# Substitutions in a nanobody against Pnap_0466

An exposed strand poses a double chemical problem: its backbone needs well-aligned hydrogen-bond partners, while the hydrophobic and charged groups around it need matching side chains. Such a site lies on the UPF0225 protein Pnap_0466 from *Polaromonas naphthalenivorans*. All structures and outcomes here are computed predictions, and real binding may differ.

Target sequence: MTTPCPCGRTSANSAKPAKTQPLPFFACCGPYLNESVPAPDAHALMRSRYSAFVLQRADYLLATWHASTRPAALDFAPGAKWLGLDVRSHRVLDADHAEVEFVARCREAGRATRLHERSRFVRESERWFYVDGDQF

Starting nanobody: QVQLVESGGGLVQAGGSLRLSCAASGFTKEVDIMGWYRQAPGKQRELVAAINKGGSTEYADFVEGRFTISRGNAKNTVYLQMNSLSVEDTAVYYCATIIRLFGALMIRYWGQGTQVTVSS

A model of the two together, with the target as the first chain:
């Protein structure tokens, strides 16, 4: 019936997260990726960008990349498998600046890799954009 | 500013050879990964070959051993030696600077492209 959202976000049951079900895509990142609904904050944007990597949505990734750091193109590797996302924190610096720290894992060509990043986000013209981040 | 300048394209008979060159300028440090993409009319750009600054190479399957990417002695210069060309190799060839992401290649900059036309 419903496909789980790639980002792994669960229902709003905060008491026992391990006992909740992942949200379906249509109720999580789907509106952002498929229906042009702007992400309401940096946390939602970061999760939607992870889902866009899983779904190979270069158009969404480029459109939500801040122009100052946006690449010219993305070329997705055949056979890459995203293994999960763990959002560690969401820090609101002010109305137009936020940070999201996360760990993401991917397998490519038989090798598992781990990305731990504190990503910076800015809001311009009522839309949030990914800028860059610090990796650990 | 950043500029990638390709050269060496042209018209060649099937079975012939061409050598493409790319020089990238405007970078303060040596670029790690450079490569070549190509785009035939009506098709998407596709990777042809890439090389990192350590000399490790990657080739698309369709290359089938016919092309060789190499780094030049000059900073941020790469070459593509193309042998045994066929009509299917006709395309605009673009130089690119590349960052490897988890699950993808991020193209930072493209060159303007150089036309390669292979006639039968």
């Amino acid at each position: 019936m419903t496909t789980p959202c790639p980002c792994g976000r669960t229902s709003a049951n905060s008491a026992k997260p391990a006992k909740t079900q992942p949200l379906p895509f249509f109720a999580c990142c789907g509106p952002y990726l498929n229906e042009s609904v702007p992400a309401p904050d940096a946390h939602a944007l970061m999760r939607s960008r992870y889902s866009a990597f899983v779904l190979q949505r270069a158009d969404y990734l480029l459109a939500t990349w801040h122009a100052s750091t946006r690449p010219a193109a993305l070329d997705f590797a055949p056979g890459a498998k995203w293994l999960g996302l763990d959002v560690r924190s969401h820090r609101v610096l002010d109305a137009d600046h936020a940070e999201v720290e996360f760990v993401a894992r991917c397998r490519e060509a038989g090798r598992a890799t781990r990305l731990h990043e504190r990503s910076r986000f800015v809001r311009e013209s009522e839309r949030w954009f990914y800028v860059d981040g610090d990796q650990f | 500013q950043v500029q990638l300048v390709e050269s060496g394209g042209g018209l060649v008979q099937a079975g012939g050879s061409l050598r493409l060159s790319c020089a990238a300028s405007g970078f303060t440090k040596e670029v790690d990964i450079m490569g070549w993409y190509r785009q035939a009319p009506g098709k998407q750009r596709e990777l042809v070959a890439a090389i990192n600054k350590g000399g490790s190479t990657e080739y698309a399957d369709f290359v089938e051993g016919r092309f060789t990417i190499s780094r030049g002695n000059a900073k941020n210069t790469v070459y593509l030696q193309m042998n045994s060309l066929s009509v299917e190799d006709t395309a605009v060839y673009y130089c690119a600077t590349i960052i490897r992401l988890f699950g993808a290649l991020m193209i930072r900059y493209w060159g303007q492209g150089t036309q390669v036309t292979v006639s039968s």

Numbering is sequential along each chain, not an antibody scheme. Initially, CDR3 residues G103, L105 and I107 pair with the target backbone at A77, D75 and A72/A73, respectively. Binder M106 covers a hydrophobic patch of target W65, P71 and L74, while binder F102 lies against target W82 and L115.

## Variant 1: R100Y/G103D/I107L

R100Y/G103D/I107L is expected to be a weaker binder than the starting design, with some doubt. Y100 gives up the salt bridge to target E108. D103 gains one to target R111, but loses its backbone bond and approaches the like-charged E108. The pose shifts, moving L107 onto the target's W65 patch.

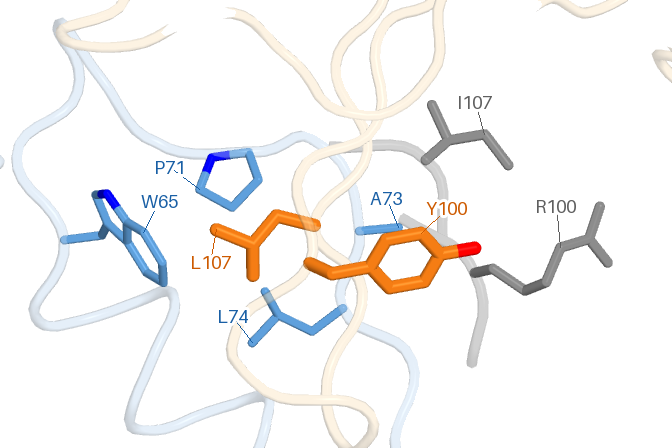
I107L and R100Y near target W65, P71 and L74, with the old binder overlaid on the new pose, old side chains gray, new ones orange and target residues blue. Only one of the repeated predictions is pictured each time, with dashes for its possible hydrogen bonds; some don't hold up in repeat predictions, and the text doesn't count them.

## Variant 2: G103E/L105R/I107V

With G103E/L105R/I107V, the prediction is a far weaker binder than the start. Backbone pairing survives, and R105 adds a salt bridge to target D75. However, E103 lies against target E108, and binder F102 loses target T113 and R114. Repulsion between the carboxylates may outweigh the gains.

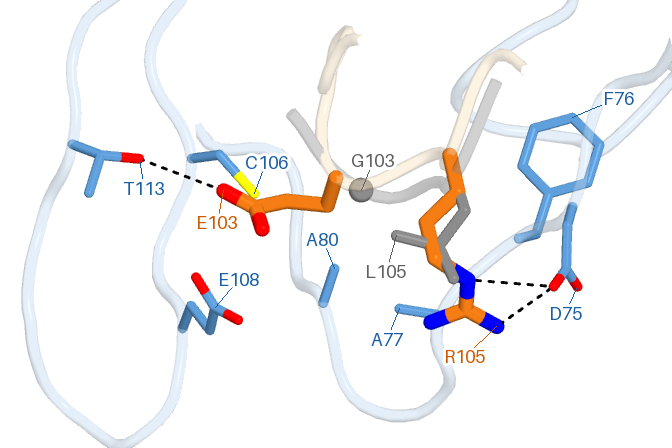
G103E and L105R beside target D75, A77 and E108.

## Variant 3: A104R/I107V

A104R/I107V is expected to bind far more weakly than the start. Binder A104 and I107 originally touch target F76 and A73, but the variant cannot be placed reliably. A long, charged arginine may suit the aromatic surface poorly.

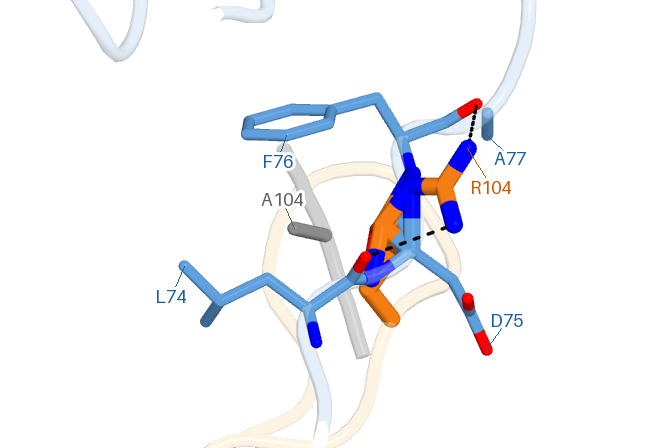
A104R alongside target L74 through A77.

## Variant 4: N52T/L105V

The pair N52T/L105V gives a far weaker predicted binder than the start. N52, in CDR2, has no persistent target contact, whereas L105 pairs with target D75. No dependable pose emerges, so the contacts leave the loss unexplained.

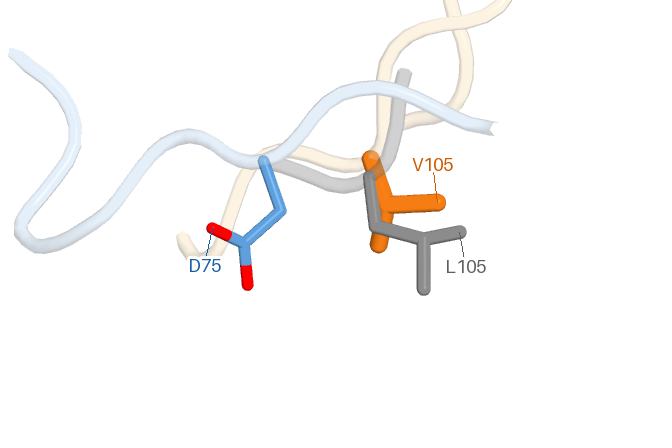
L105V next to target D75.

## Variant 5: M106L/I107F

M106L/I107F is also expected to be far weaker, so the start remains the running best. The original residues cover the target's W65 patch and A73; their replacements have no trustworthy placement. Phenylalanine may be too bulky at 107, although neither substitution is tested alone.

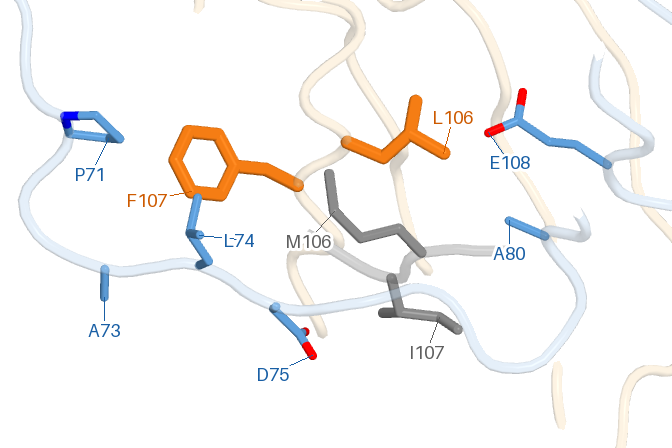
I107F and M106L near target P71, A73 and L74, with the old binder overlaid on the new pose.

## Variant 6: A104G/M106F

A104G/M106F is expected to be a slightly stronger binder and becomes the running best. The loop slips by one residue along the target strand. G104 exchanges packing on target F76 for backbone bonding to A77, and F106 leaves the W65 patch to pair with target D75. Binder I107 now covers that patch, and the binder's N-terminus reaches target S68 and T69, perhaps offsetting binder Y37's lost bond to D75.

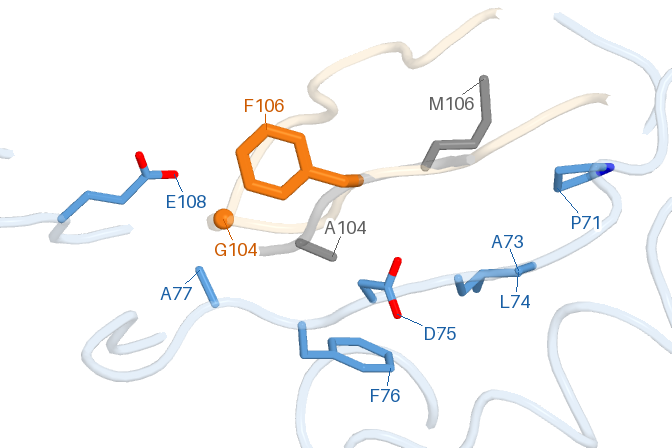
M106F and A104G with target D75, F76, A77 and E108.

## Variant 7: K29E/G103N

For K29E/G103N, modelled binding is far weaker than for the running best. Beforehand, K29 in CDR1 forms a salt bridge with target E117 and a hydrogen bond with target Y130, while G103's backbone bonds to target E108. The new pose is uncertain, but reversing the charge beside E117 plausibly causes repulsion.

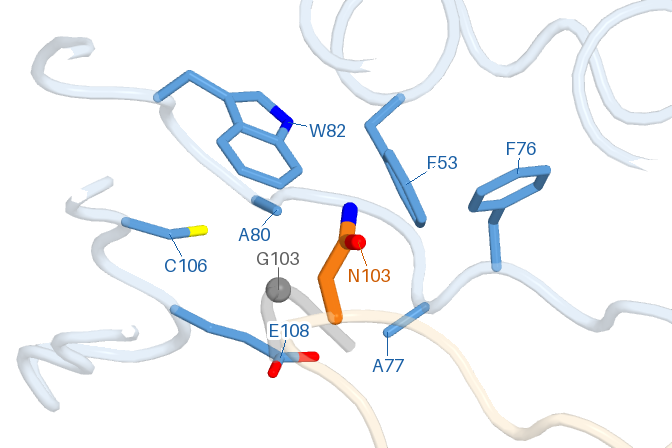
G103N among target F76, W82 and E108.

## Variant 8: E58D/L105Y/F106L

E58D/L105Y/F106L is expected to be a far weaker binder than the running best. CDR2 position 58 has no lasting target contact either way. The original strand alignment returns: Y105 pairs with target D75, and L106 moves from D75 to the W65 patch. Losing L105's packing against target F53, L74 and F76, along with the N-terminal contacts, may be the cost.

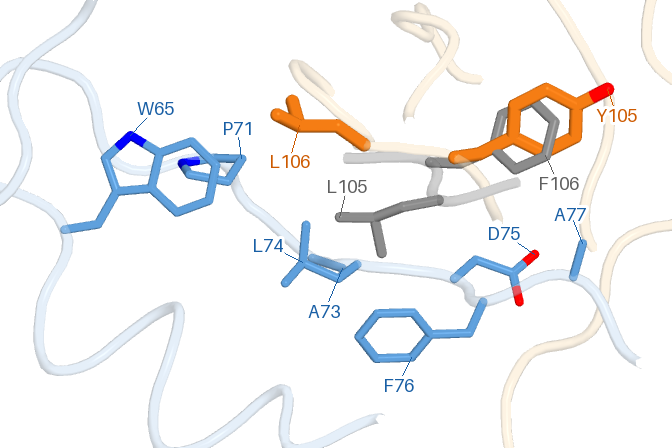
L105Y and F106L near target W65, P71, L74 and D75.

## Variant 9: T28S/F106H

T28S/F106H yields a weaker predicted binder than the running best. H106 keeps the backbone bond to target D75. In CDR1, S28 loses threonine's contact with target D132, and K29 releases target E117 and Y130, suggesting that this secondary foothold matters in the slipped pose.

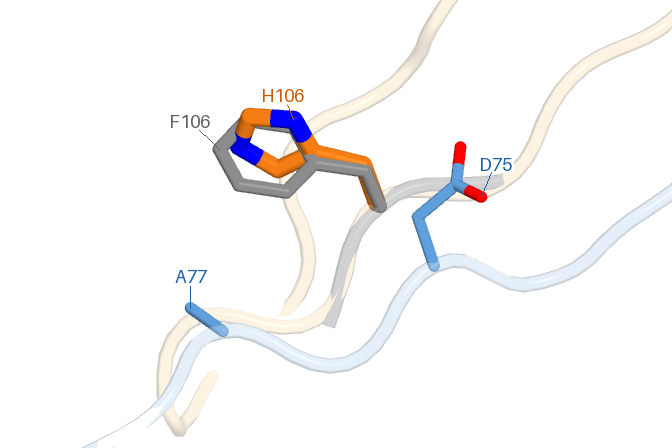
F106H beside target D75 and A77.

## Variant 10: I107W/R108V

After I107W/R108V, expected binding falls far below the running best. There, I107 covers the target's W65 patch, while R108 pairs with target A72/A73 and forms a salt bridge to D75. The variant has no reliable pose; crowding by tryptophan and the missing charge are both possible causes.

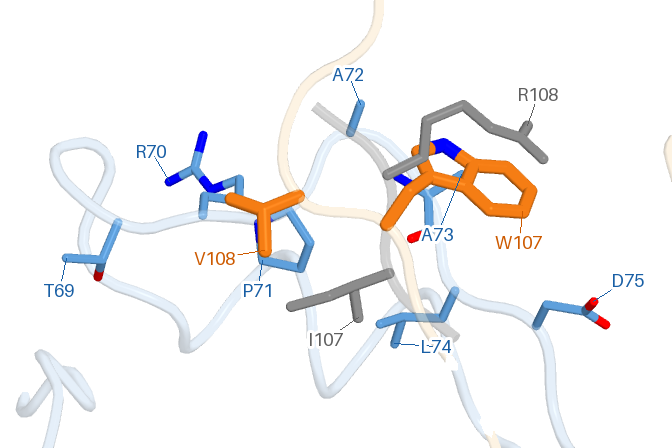
I107W and R108V along target T69 through D75.

## Variant 11: R100H/F102Y

R100H/F102Y is expected to be a weaker binder than the running best. Histidine, shorter and mostly neutral, loses the salt bridge to target E108. Y102 keeps target W82 and L115 and gains F53, but leaves others, including C106, T113 and R114. Either loss could contribute.

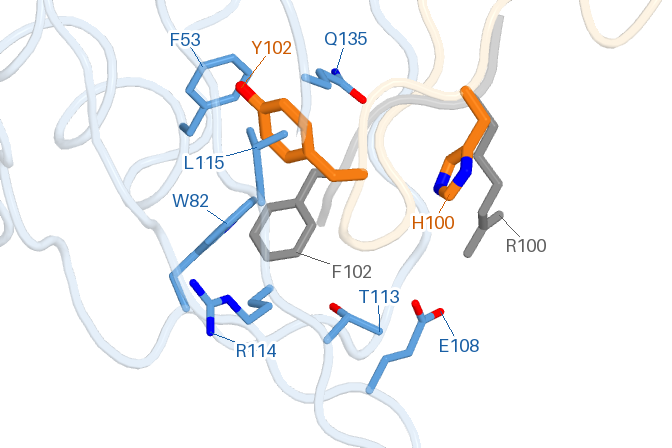
F102Y and R100H with target F53, W82, E108 and L115.

## Variant 12: K29Y/F106L

K29Y/F106L is predicted to be a stronger binder and is carried forward. Y29 replaces lysine's salt bridge to target E117 with a hydrogen bond, keeps the bond to target Y130, and rests against target E117 and Q135. L106 retains backbone pairing with target D75. Tyrosine's combination of ring packing and hydrogen bonding may help, though its effect cannot be separated from leucine's.

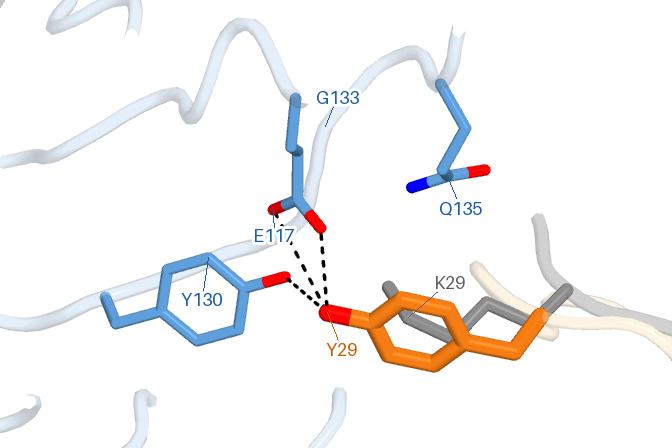
K29Y near target E117, Y130 and Q135.

## Variant 13: F102P/L105Y

Against the new running best, F102P/L105Y is expected to be a far weaker binder. It replaces F102, which packs broadly around target W82 and L115, and L105, which touches target F53, L74 and F76. No convincing pose results, possibly because proline restricts the loop's backbone in a way this sequence cannot accommodate.

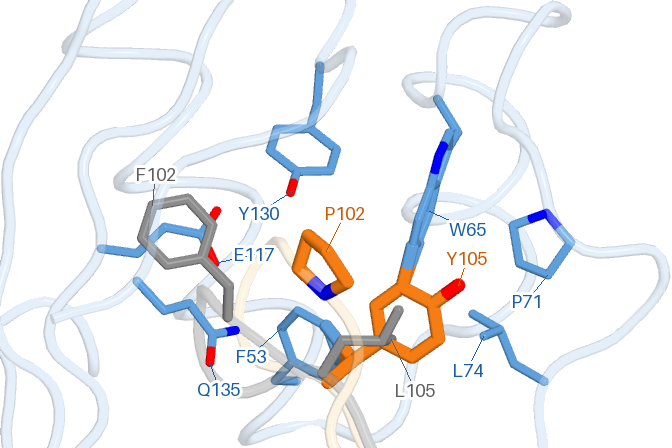
F102P and L105Y with target F53, W65 and L74, the old binder overlaid on the new pose.

## Variant 14: F102P/G104A/L105Y

F102P/G104A/L105Y is expected to be a stronger binder and becomes the running best. The loop resumes its original alignment. P102 keeps a smaller footprint on target W82 and L115, A104 trades backbone bonds for packing on target F76, and Y105 pairs with target D75. Binder Y37 and G103 regain target D75 and A77.

Only G104A separates this design from variant 13, so alanine makes the difference in this background. Its methyl group may seat the loop on F76 while limiting flexibility.

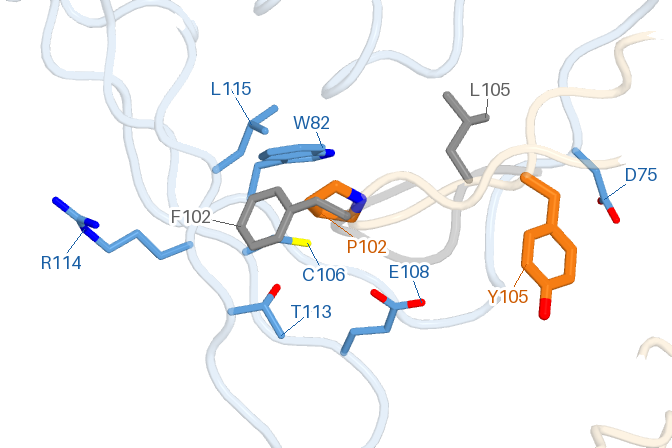
F102P and L105Y beside target D75, W82 and L115.

## Variant 15: P102F/A104F/L106R

With P102F/A104F/L106R, predicted binding is far weaker than for the running best. F102 spreads over more surface, but F104 moves from target F76 toward W82, and R106 leaves the W65 patch. The shifted pose breaks binder Y37's bond to target D75 and binder R100's salt bridge. Extra aromatic packing apparently does not compensate.

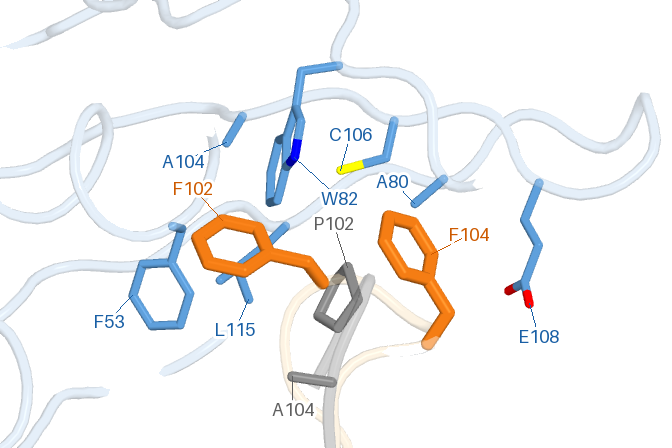
P102F and A104F among target F53, W82 and L115.

## Variant 16: L101G/P102I/Y105V

L101G/P102I/Y105V is expected to be a weaker binder than the running best. G101 loses leucine's contact with target F53, I102 packs more broadly around target W82, and V105 moves from target D75 to F76. Binder Y37 and R100 again lose their polar partners as the pose shifts, which may outweigh the renewed N-terminal contacts.

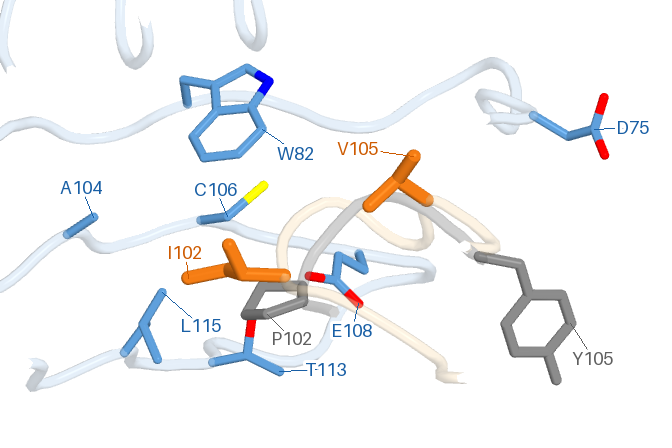
P102I and Y105V near target D75, W82 and L115.

## Variant 17: P102F/A104G

P102F/A104G gives a far weaker predicted binder than the running best. F102 extends to target C106, T113 and R114, yet G104 only grazes target F76, and binder R100 and G103 both lose target E108. This fits a role for alanine in seating the Y105-containing loop, although proline is removed too.

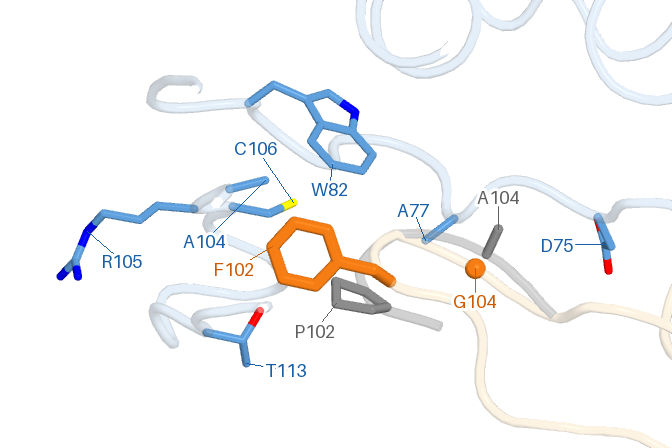
P102F and A104G with target D75, A77, W82 and C106.

## The overall best design

Variant 14 is the overall best and is expected to be a far stronger binder than the start, with a confidently modelled interface. It carries K29Y/F102P/L105Y/M106L, with position 104 back at alanine.

Final sequence: QVQLVESGGGLVQAGGSLRLSCAASGFTYEVDIMGWYRQAPGKQRELVAAINKGGSTEYADFVEGRFTISRGNAKNTVYLQMNSLSVEDTAVYYCATIIRLPGAYLIRYWGQGTQVTVSS

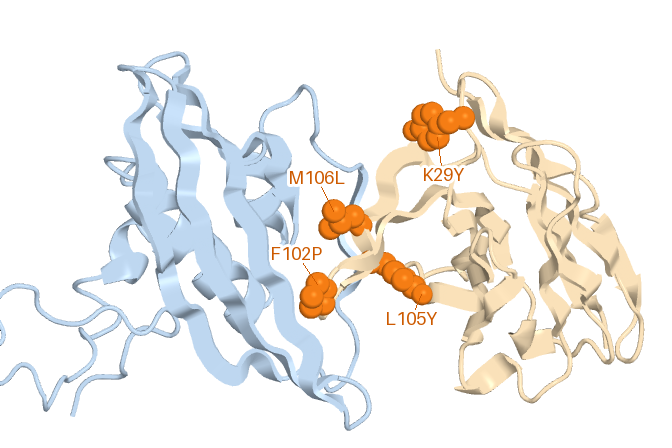
The whole final complex, with the target pale blue, the binder pale orange and side chains that differ from the start as orange spheres.

## What this target wants from a binder

The predictions favor a CDR3 whose backbone pairs with the target strand through G103, Y105 and I107, supported by modest hydrophobic side chains. Binder L101 meets target F53, P102 meets W82 and L115, A104 meets F76, and L106 covers the W65 patch. Alanine at 104 has the clearest evidence, specifically alongside P102 and Y105.

Around this core, the favored design offers a positive R100 to target E108, a hydrogen-bonding framework Y37 to target D75, and framework W110 to target A72/A73. Y29 is retained, but its contacts belong to the slipped pose.

The predictions argue against acidic residues at binder position 103, replacing R100, and bulky residues at 104 or 107, though all of these were tested with other substitutions. Because the loop can slip, a side chain is best judged together with its neighbors, and broader packing alone does not ensure stronger predicted binding.